Fitting a nanobody to the surface of GldC

A protein surface that mixes charged, polar and greasy groups poses an awkward chemical problem. Covering a nonpolar patch releases water and usually helps binding, but covering an amide or a charge is costly unless the binder supplies a partner to replace that water. The site considered here, on the bacterial gliding motility protein GldC, is such a mixture, spread over helices, strands and loops. The binder is a nanobody of 120 residues, with three variable loops called CDR1, CDR2 and CDR3.

The target sequence is: MMKKTRITIDVTLDKNHVPDQLSWSAPDGGIDKQETHAMFLSTWDKQAQESARIDLWTKEMPVDQMRVFVHQTLVGIRNSYMKATQDVEMGEAFQQFCDYFSSEHKLGKAQKTKDSN

The starting nanobody is: QVQLQESGGGSVQAGGSLRLSCVASGSISRISDWDWYRQAPGKQRELVAGINLLRMAFYGDFVKGRFTISRDNAKNTVYLQMDSLKPEDTAVYYCAAETESYDTGVELYWGHGTQVTVSS

Predicted complex (target, then binder):
């Protein structure tokens, strides 16, 4: 028996059609109208064999948080790629870029110094 | 820091069942994905099953409907119900958890493994 589940994304736009507020719901995951400030969505069009992308962020999303969001997204994509393909070699190379990204922008664990925060 | 501990391994005769559990402890923020892997002597580690935050499951081709993955988010625990066990299922089984947090980013943690032995 096939089971259907749903993910809902709500976008509030200002008068200039700029995203002002973002939230999402996934009842089967216990998520009800959880507010967020950025969302990258990528879908695979089987017929065209191309991805279609919708990247959203609110006016209140700070640049420094966007850098964090991008880094975390890259690591997550690397992990999903590894699970889907079992391509360990490329996965390691991908992780090295993720580490480079975090180091260059002083993010996460790689960015904590022994002297200060 | 997150620590993962598997349990439920052991010896069983072919055709039998085992239920593996893995519990996460420590500074747990959110576990997006749980996975089970296994490794037999002289073989590469292989994905057995995975389950995401929405409880959507993925299985390795060799499972053929014999195993079921599930998760209990309130207990930070993942389970693997293993039915119709075969000698070929003999391996060390590892759980893995992917966490996401603002402070540490995306982290992948591994358990220490639990031995499953299936005798004919």
């Amino acid at each position: 028996m096939m089971k259907k589940t749903r993910i809902t994304i709500d976008v509030t736009l200002d008068k200039n059609h700029v995203p002002d507020q973002l939230s999402w719901s996934a009842p089967d995951g216990g998520i009800d109208k959880q507010e967020t400030h950025a969302m990258f969505l990528s879908t695979w069009d089987k017929q065209a064999q191309e991805s279609a992308r919708i990247d959203l962020w609110t006016k209140e999303m700070p640049v420094d948080q966007m850098r964090v969001f991008v880094h975390q997204t890259l690591v997550g994509i690397r992990n999903s790629y590894m699970k889907a393909t079992q391509d360990v070699e490329m996965g390691e190379a991908f992780q090295q870029f993720c580490d480079y990204f975090s180091s260059e922008h002083k993010l996460g664990k790689a960015q904590k110094t022994k002297d200060s925060n | 820091q997150v620590q993962l501990q598997e349990s439920g391994g052991g010896s069983v005769q072919a055709g039998g069942s085992l239920r593996l559990s893995c519990v996460a402890s420590g500074s747990i923020s959110r576990i997006s994905d749980w996975d089970w892997y296994r490794q037999a002597p002289g073989k590469q580690r292989e994905l057995v099953a995975g389950i995401n935050l929405l409880r959507m499951a993925f299985y390795g081709d060799f499972v053929k409907g014999r195993f079921t993955i599930s998760r209990d988010n309130a207990k930070n625990t993942v389970y693997l119900q293993m039915d119709s066990l075969k000698p070929e299922d003999t391996a060390v089984y590892y759980c893995a958890a992917e966490t996401e947090s603002y402070d540490t980013g995306v982290e992948l943690y591994w358990g220490h493994g639990t031995q499953v032995t299936v005798s004919s």

All structures and outcomes described here are model predictions, and none has been checked by experiment. Residues are numbered sequentially along each chain, without an antibody numbering scheme. Each trial mutates the best design so far, called the baseline, and is compared with it. The starting nanobody has no reliable placement on GldC, so its contacts cannot be described.

Trial 1 makes S101R in CDR3, and the design ranks lower. A small hydroxyl side chain gives way to a long, positively charged one. The model cannot place the nanobody with confidence in either form, so there are no contacts to explain the drop, and the mutation is discarded.

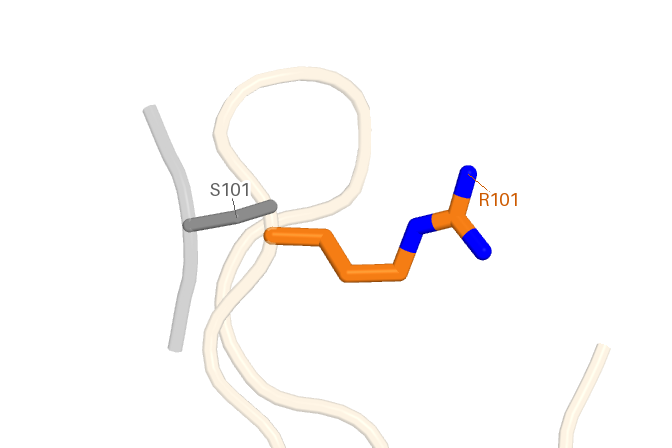
S101R, with no target residue near enough to draw; close-ups show the old side chain in gray, the new one in orange and target residues in blue. Here and below, any dashes link polar atoms that lie close in one sampled model; a bond that most other predictions lack is treated as absent in the text.

Trial 2 makes D33L in CDR1, which is predicted to be damaging. Leucine is similar to aspartate in shape but has no charge and cannot form side-chain hydrogen bonds. The pose remains uncertain, so the loss cannot be tied to a particular partner on GldC. D33 stays.

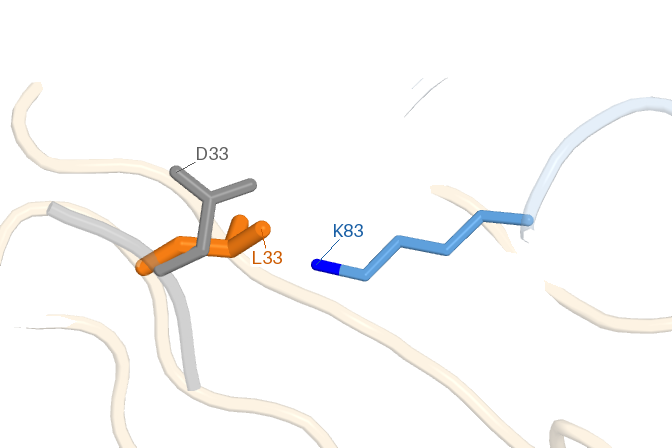
The binder's D33L, shown with target residue K83.

Trial 3 combines R55W+S101N+V106A, and predicted binding is weaker. CDR2 exchanges a positive charge for a large aromatic ring, while CDR3 gains an amide and loses some hydrophobic bulk. With three simultaneous changes and no dependable pose, none can be singled out, and all are dropped.

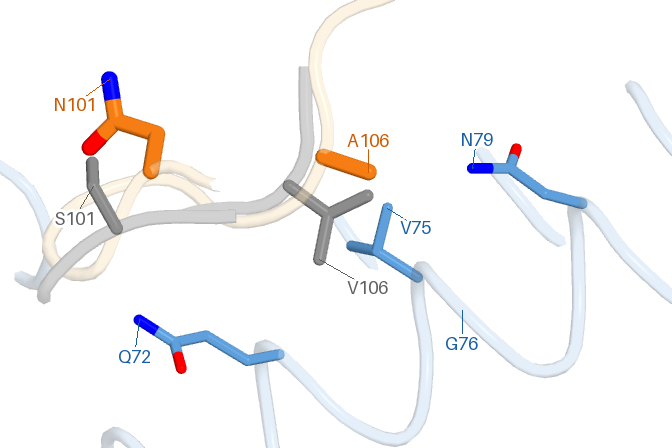
V106A and S101N in the binder, with target residues Q72, V75, G76 and N79.

Trial 4, D33Y+L54K+T104A, ranks lower than the baseline. It changes every loop, replacing an acid with a ring in CDR1, adding a positive charge to CDR2 and trimming a side chain in CDR3. Again the placement is too uncertain to suggest a cause.

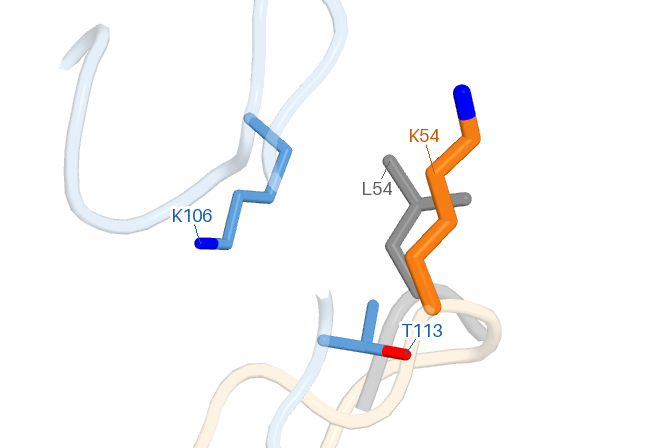
L54K, with the old binder laid onto the new pose and target residues K106 and T113 drawn.

In trial 5, S101K+T104Y+V106I, predicted affinity falls. All three mutations enlarge CDR3 side chains, and one adds a positive charge. The extra bulk does not settle the nanobody into a credible position, and the starting sequence remains the baseline.

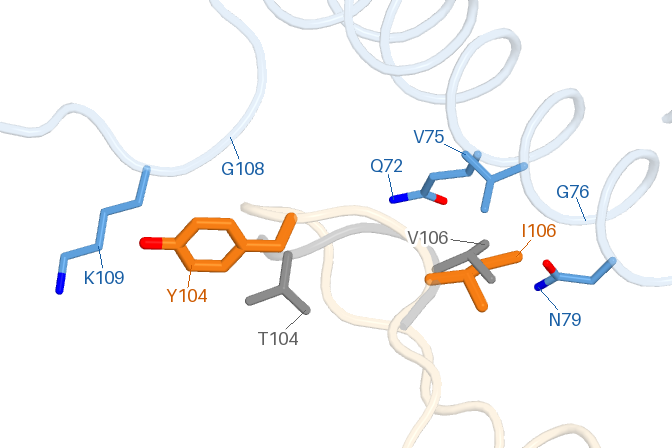
The binder's V106I and T104Y, with target residues Q72, V75, G76, N79, G108 and K109.

Trial 6 pairs R30S+L54H, and predicted affinity is lower. CDR1 loses a long basic side chain, and a CDR2 leucine becomes a more polar ring. No trustworthy interface emerges to show which change matters, and the pair is set aside.

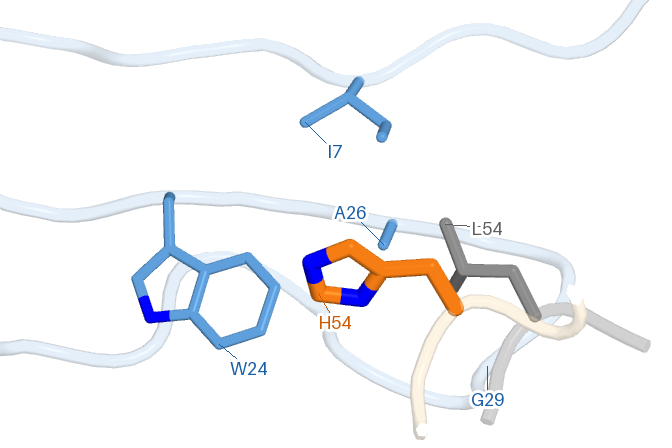
L54H in the binder, with target residues I7, W24, A26 and G29.

Trial 7 makes L54V+L108I, which is predicted to be advantageous, and a defined pose now appears. V54 in CDR2 rests against the target's W24 and A26, both on a strand, while I108 in CDR3 only grazes the target's N79. A compact hydrocarbon side chain is a natural partner for a tryptophan ring and an alanine methyl group. That could also explain why the designs with lysine or histidine at position 54 fared poorly. The contacts make V54 the likelier contributor, but the two mutations are not tested separately. Both enter the baseline.

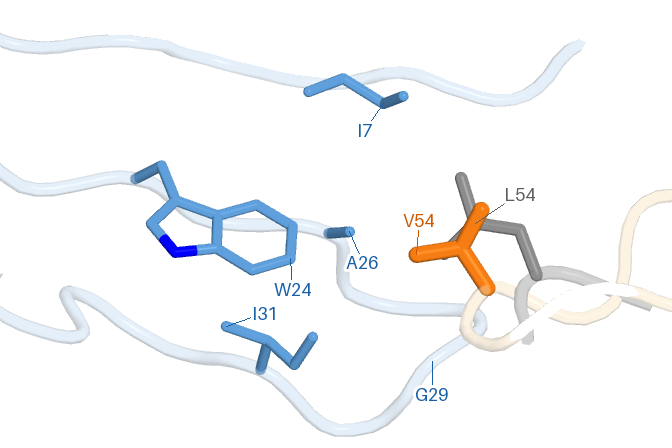
L54V in the binder, with target residues I7, W24, A26, G29 and I31.

Trial 8 makes E100Y in CDR3, and predicted affinity rises sharply. The glutamate had no lasting contact with GldC, whereas the tyrosine lies against the target's helical residues Q72 and G76. Glycine has no side chain, so it leaves an open spot on a helix that a flat ring can plausibly cover. Contacts also appear elsewhere: the binder's D35 meets the target's K83, its Y102 meets Q111, and its E107 forms a salt bridge with K109. This is a single mutation, so the gain belongs to it, probably in part because it seats the surrounding residues better. Y100 is carried forward.

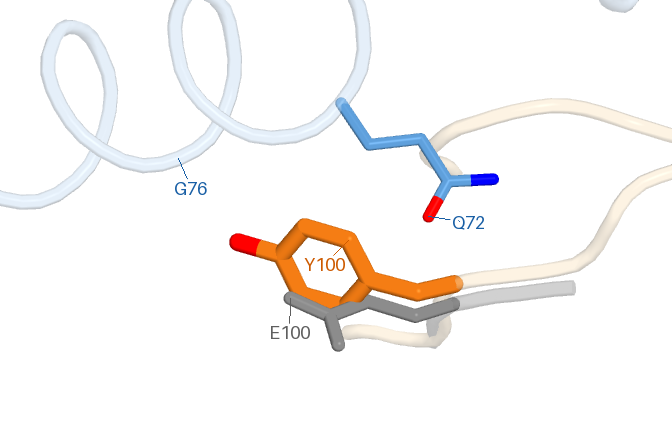
The binder's E100Y, with target residues Q72 and G76.

Trial 9 combines R30L+E98Y+Y102H, and predicted binding is weaker. In the baseline, E98 of CDR3 lies against the target's N79, hydrogen-bonds to it and forms a salt bridge with the target's K83. Tyrosine still touches both residues but makes neither polar interaction. H102 keeps the contact that Y102 had with the target's V68 and loses its hold on Q111, including a hydrogen bond. L30 gives up only a marginal contact with the target's Q34. The pose also shifts, and the bridge from the binder's E107 to K109 disappears. The lost polar pairings are a likely cause, though the blame cannot be divided, and the baseline stands.

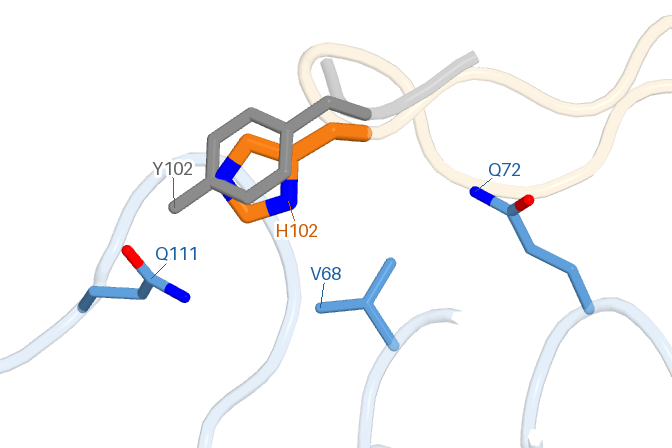
Y102H in the binder, with target residues V68, Q72 and Q111.

Trial 10, D35T+E98N, ranks much lower. The two acids, one in CDR1 and one in CDR3, each formed a salt bridge with the target's K83. Their neutral replacements both hydrogen-bond to that lysine, but neither balances its charge, and N98 no longer engages the target's N79. Farther along CDR3, the backbone of S101 loses its hydrogen bond to the target's Q72, and Y102 comes away from Q111. The result suggests that charge pairing around K83 helps hold the whole loop in place. Both acids are retained.

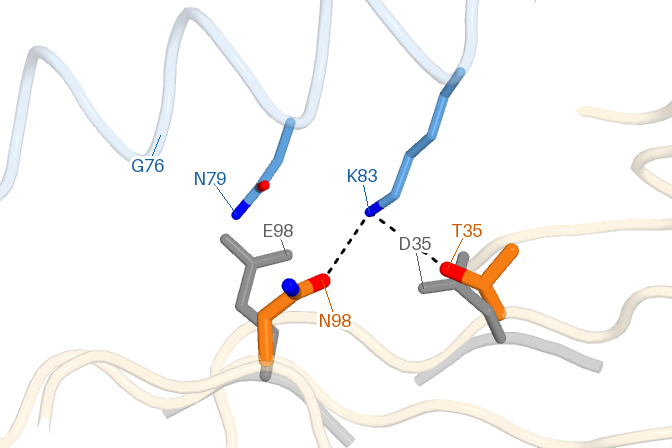
E98N and D35T in the binder, with target residues G76, N79 and K83.

With E98D+V106T in trial 11, predicted affinity falls. Aspartate preserves the salt bridge to the target's K83 but, being one carbon shorter, no longer contacts N79. The binder's V106 had nestled against the target's Q72 and V75, and threonine, which has a hydroxyl in place of one methyl, makes no stable contact. The binder's Y100 picks up the target's V75 and a hydrogen bond to N79, evidently without making up the difference. Either conservative change could be responsible, and neither is kept.

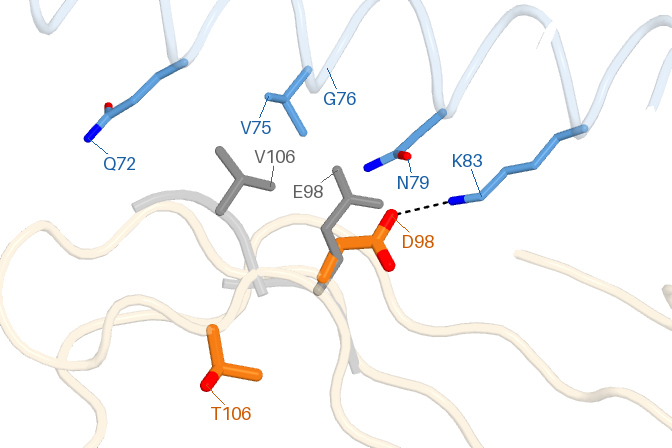
The binder's E98D and V106T, with target residues Q72, V75, G76, N79 and K83.

Trial 12 makes E98L alone, and it is predicted to be damaging. Leucine merely brushes the target's N79, with no hydrogen bond and no salt bridge to K83. Here the loss can be assigned to position 98. Taken with the tyrosine, asparagine and aspartate variants, it suggests that glutamate suits this spot because it has both the charge to pair with K83 and the reach to bond with N79. E98 remains.

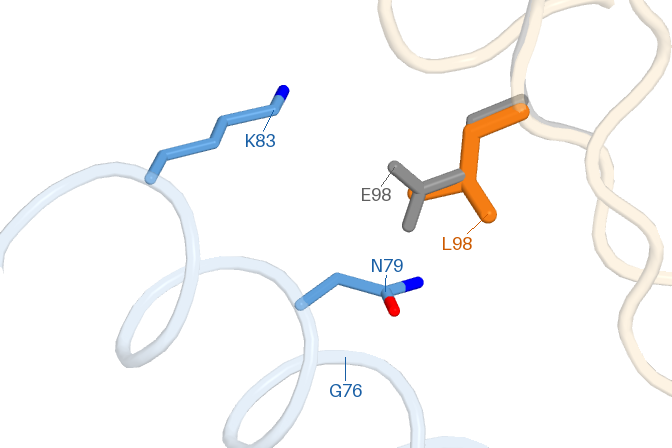
E98L in the binder, with target residues G76, N79 and K83.

Trial 13 pairs R30S+T104E, and predicted affinity is higher. The direct contacts say little about why. S30 drops the arginine's faint contact with the target's Q34, and E104, like the threonine before it, only skims the target's G108 and K109. The backbone of the binder's Y102 does gain a hydrogen bond to the target's Q111. Removing a positive charge and adding a negative one may suit a lysine-rich stretch of GldC, but this is an inference. R30S also appeared in the lower-ranking trial 6, with a different partner and baseline, so its own effect is unresolved. Both mutations join the baseline.

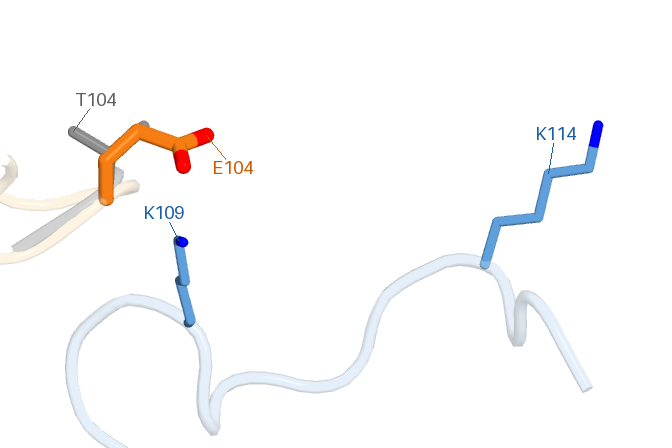
The binder's T104E, with target residues K109 and K114.

In trial 14, D33G+Y100G, predicted binding is far weaker. Two side chains are removed outright, taking away the salt bridge from D33 to the target's K83 and the contact of Y100 with the target's Q72. The binder's E98 also loses its bridge to K83 and its close fit against N79, and the Y102 backbone loses its bond to Q111. A new contact between the binder's I108 and N79 does not compensate. Glycine may loosen the loops as well as empty the interface. The result agrees with the value of Y100 seen in trial 8, although D33G may share the blame, and the baseline is unchanged.

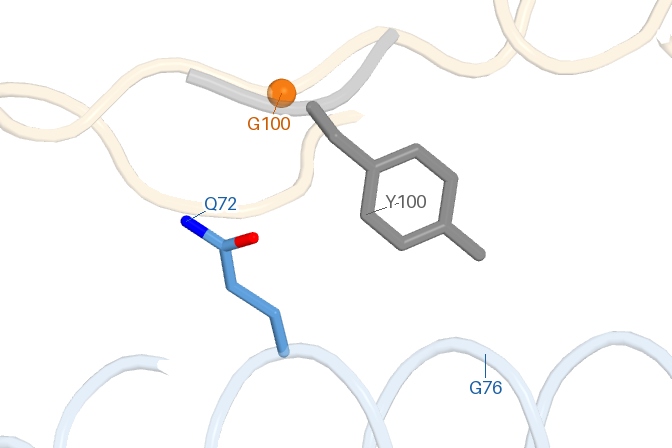
Y100G in the binder, with target residues Q72 and G76.

Trial 15 combines W34M+L53M+R55L, and the design ranks higher. In CDR2, L53 had only glancing contacts with the target's W24, G29 and I31, while M53 settles against W24. Methionine's flexible, sulfur-containing chain often fits well on aromatic rings. L55 trades the arginine's hydrogen bond to the backbone of the target's D28 for close contact with that residue. Position 34 in CDR1 has no steady target contact before or after. Elsewhere, the binder's Y100 regains contact with the target's G76, and its D35 sits less snugly against K83. Better nonpolar fit in CDR2 is a reasonable explanation, though no mutation is isolated. All three are carried forward.

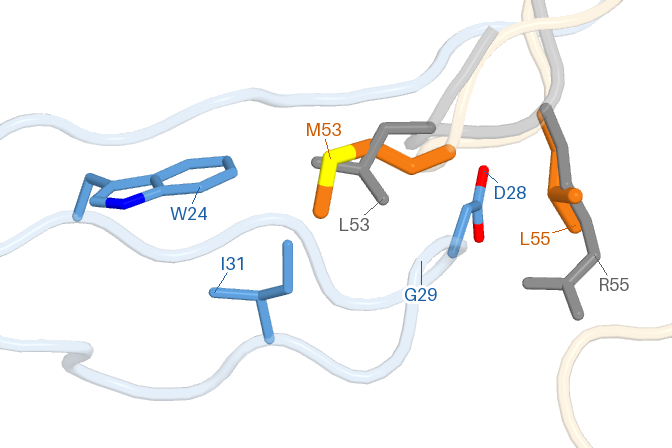
L53M and R55L in the binder, with target residues W24, D28, G29 and I31.

Trial 16 makes L55T+S101R+Y102W, and predicted affinity is lower. The smaller T55 scarcely reaches the target's D28. R101 keeps the hydrogen bond to the target's Q72, as one might expect of a bond made by the backbone, but adds no new contact. W102 still lies against the target's Q111, yet loses the hydrogen bonds to it and the contact with V68. As with histidine in trial 9, another aromatic ring does not reproduce what tyrosine does here, although the accompanying mutations may contribute to the drop. These changes are discarded.

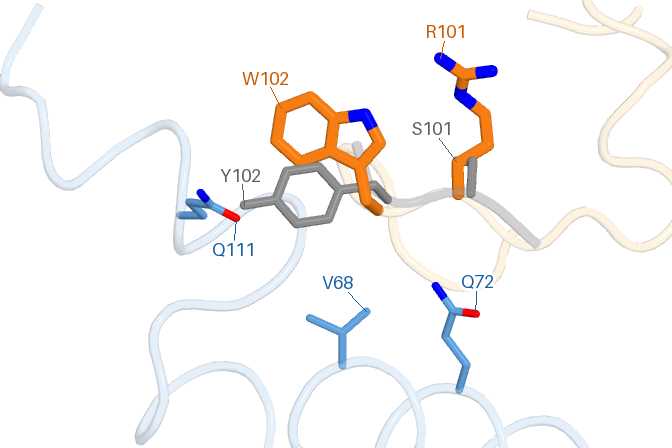
The binder's Y102W and S101R, with target residues V68, Q72 and Q111.

The best design overall is the one from trial 15, which carries R30S+W34M+L53M+L54V+R55L+E100Y+T104E+L108I. It ranks far above the starting nanobody and has a confidently modelled interface.

Its sequence is: QVQLQESGGGSVQAGGSLRLSCVASGSISSISDMDWYRQAPGKQRELVAGINMVLMAFYGDFVKGRFTISRDNAKNTVYLQMDSLKPEDTAVYYCAAETYSYDEGVEIYWGHGTQVTVSS

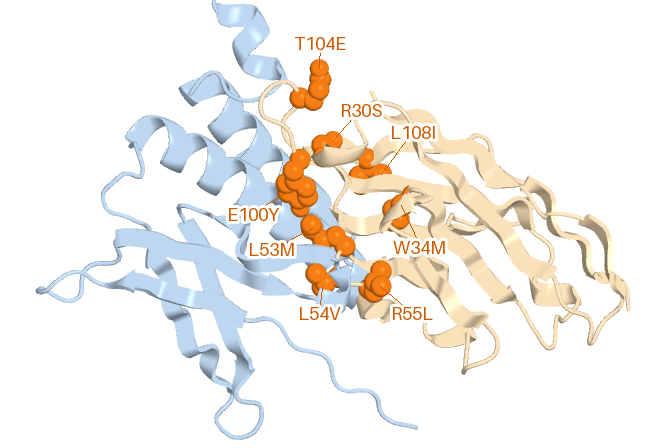
The whole final complex, with the target in pale blue, the binder in pale orange and the side chains that differ from the start as orange spheres.

The predictions favor a binder that meets GldC's lysines with acids. In the final model, the binder's D33, D35 and E98 all form salt bridges with the target's K83, and the framework residue L47 rests against it too. Position 98 does best as glutamate, which also hydrogen-bonds to the target's N79. At the other end of the site, the binder's E107 pairs with the target's K109, while its E104 lies against K109 and pairs with K112.

Between these charged groups, the predictions favor close fit along the helical surface. Y100, the clearest single gain, covers the target's Q72 and G76, and the binder's V106 contacts Q72 and V75. The binder's Y102 spans the target's V68 and Q111 and hydrogen-bonds to the latter, while the backbone of S101 bonds to Q72. In CDR2, nonpolar side chains of moderate size are favored: M53 and V54 on the target's W24, V54 also on A26 and G29, L55 on D28, and M56 on I7.

The changes to avoid are those that neutralize the acids around the target's K83, shorten the binder's E98, strip the ring from position 100 or replace Y102 with another aromatic. Designs with polar residues at binder positions 54 or 106, or basic ones at 101, also rank lower. Most of these warnings come from combined mutations, so the firmest predicted preferences are the ones tested singly in a defined pose: tyrosine over glutamate at 100, and glutamate over leucine at 98.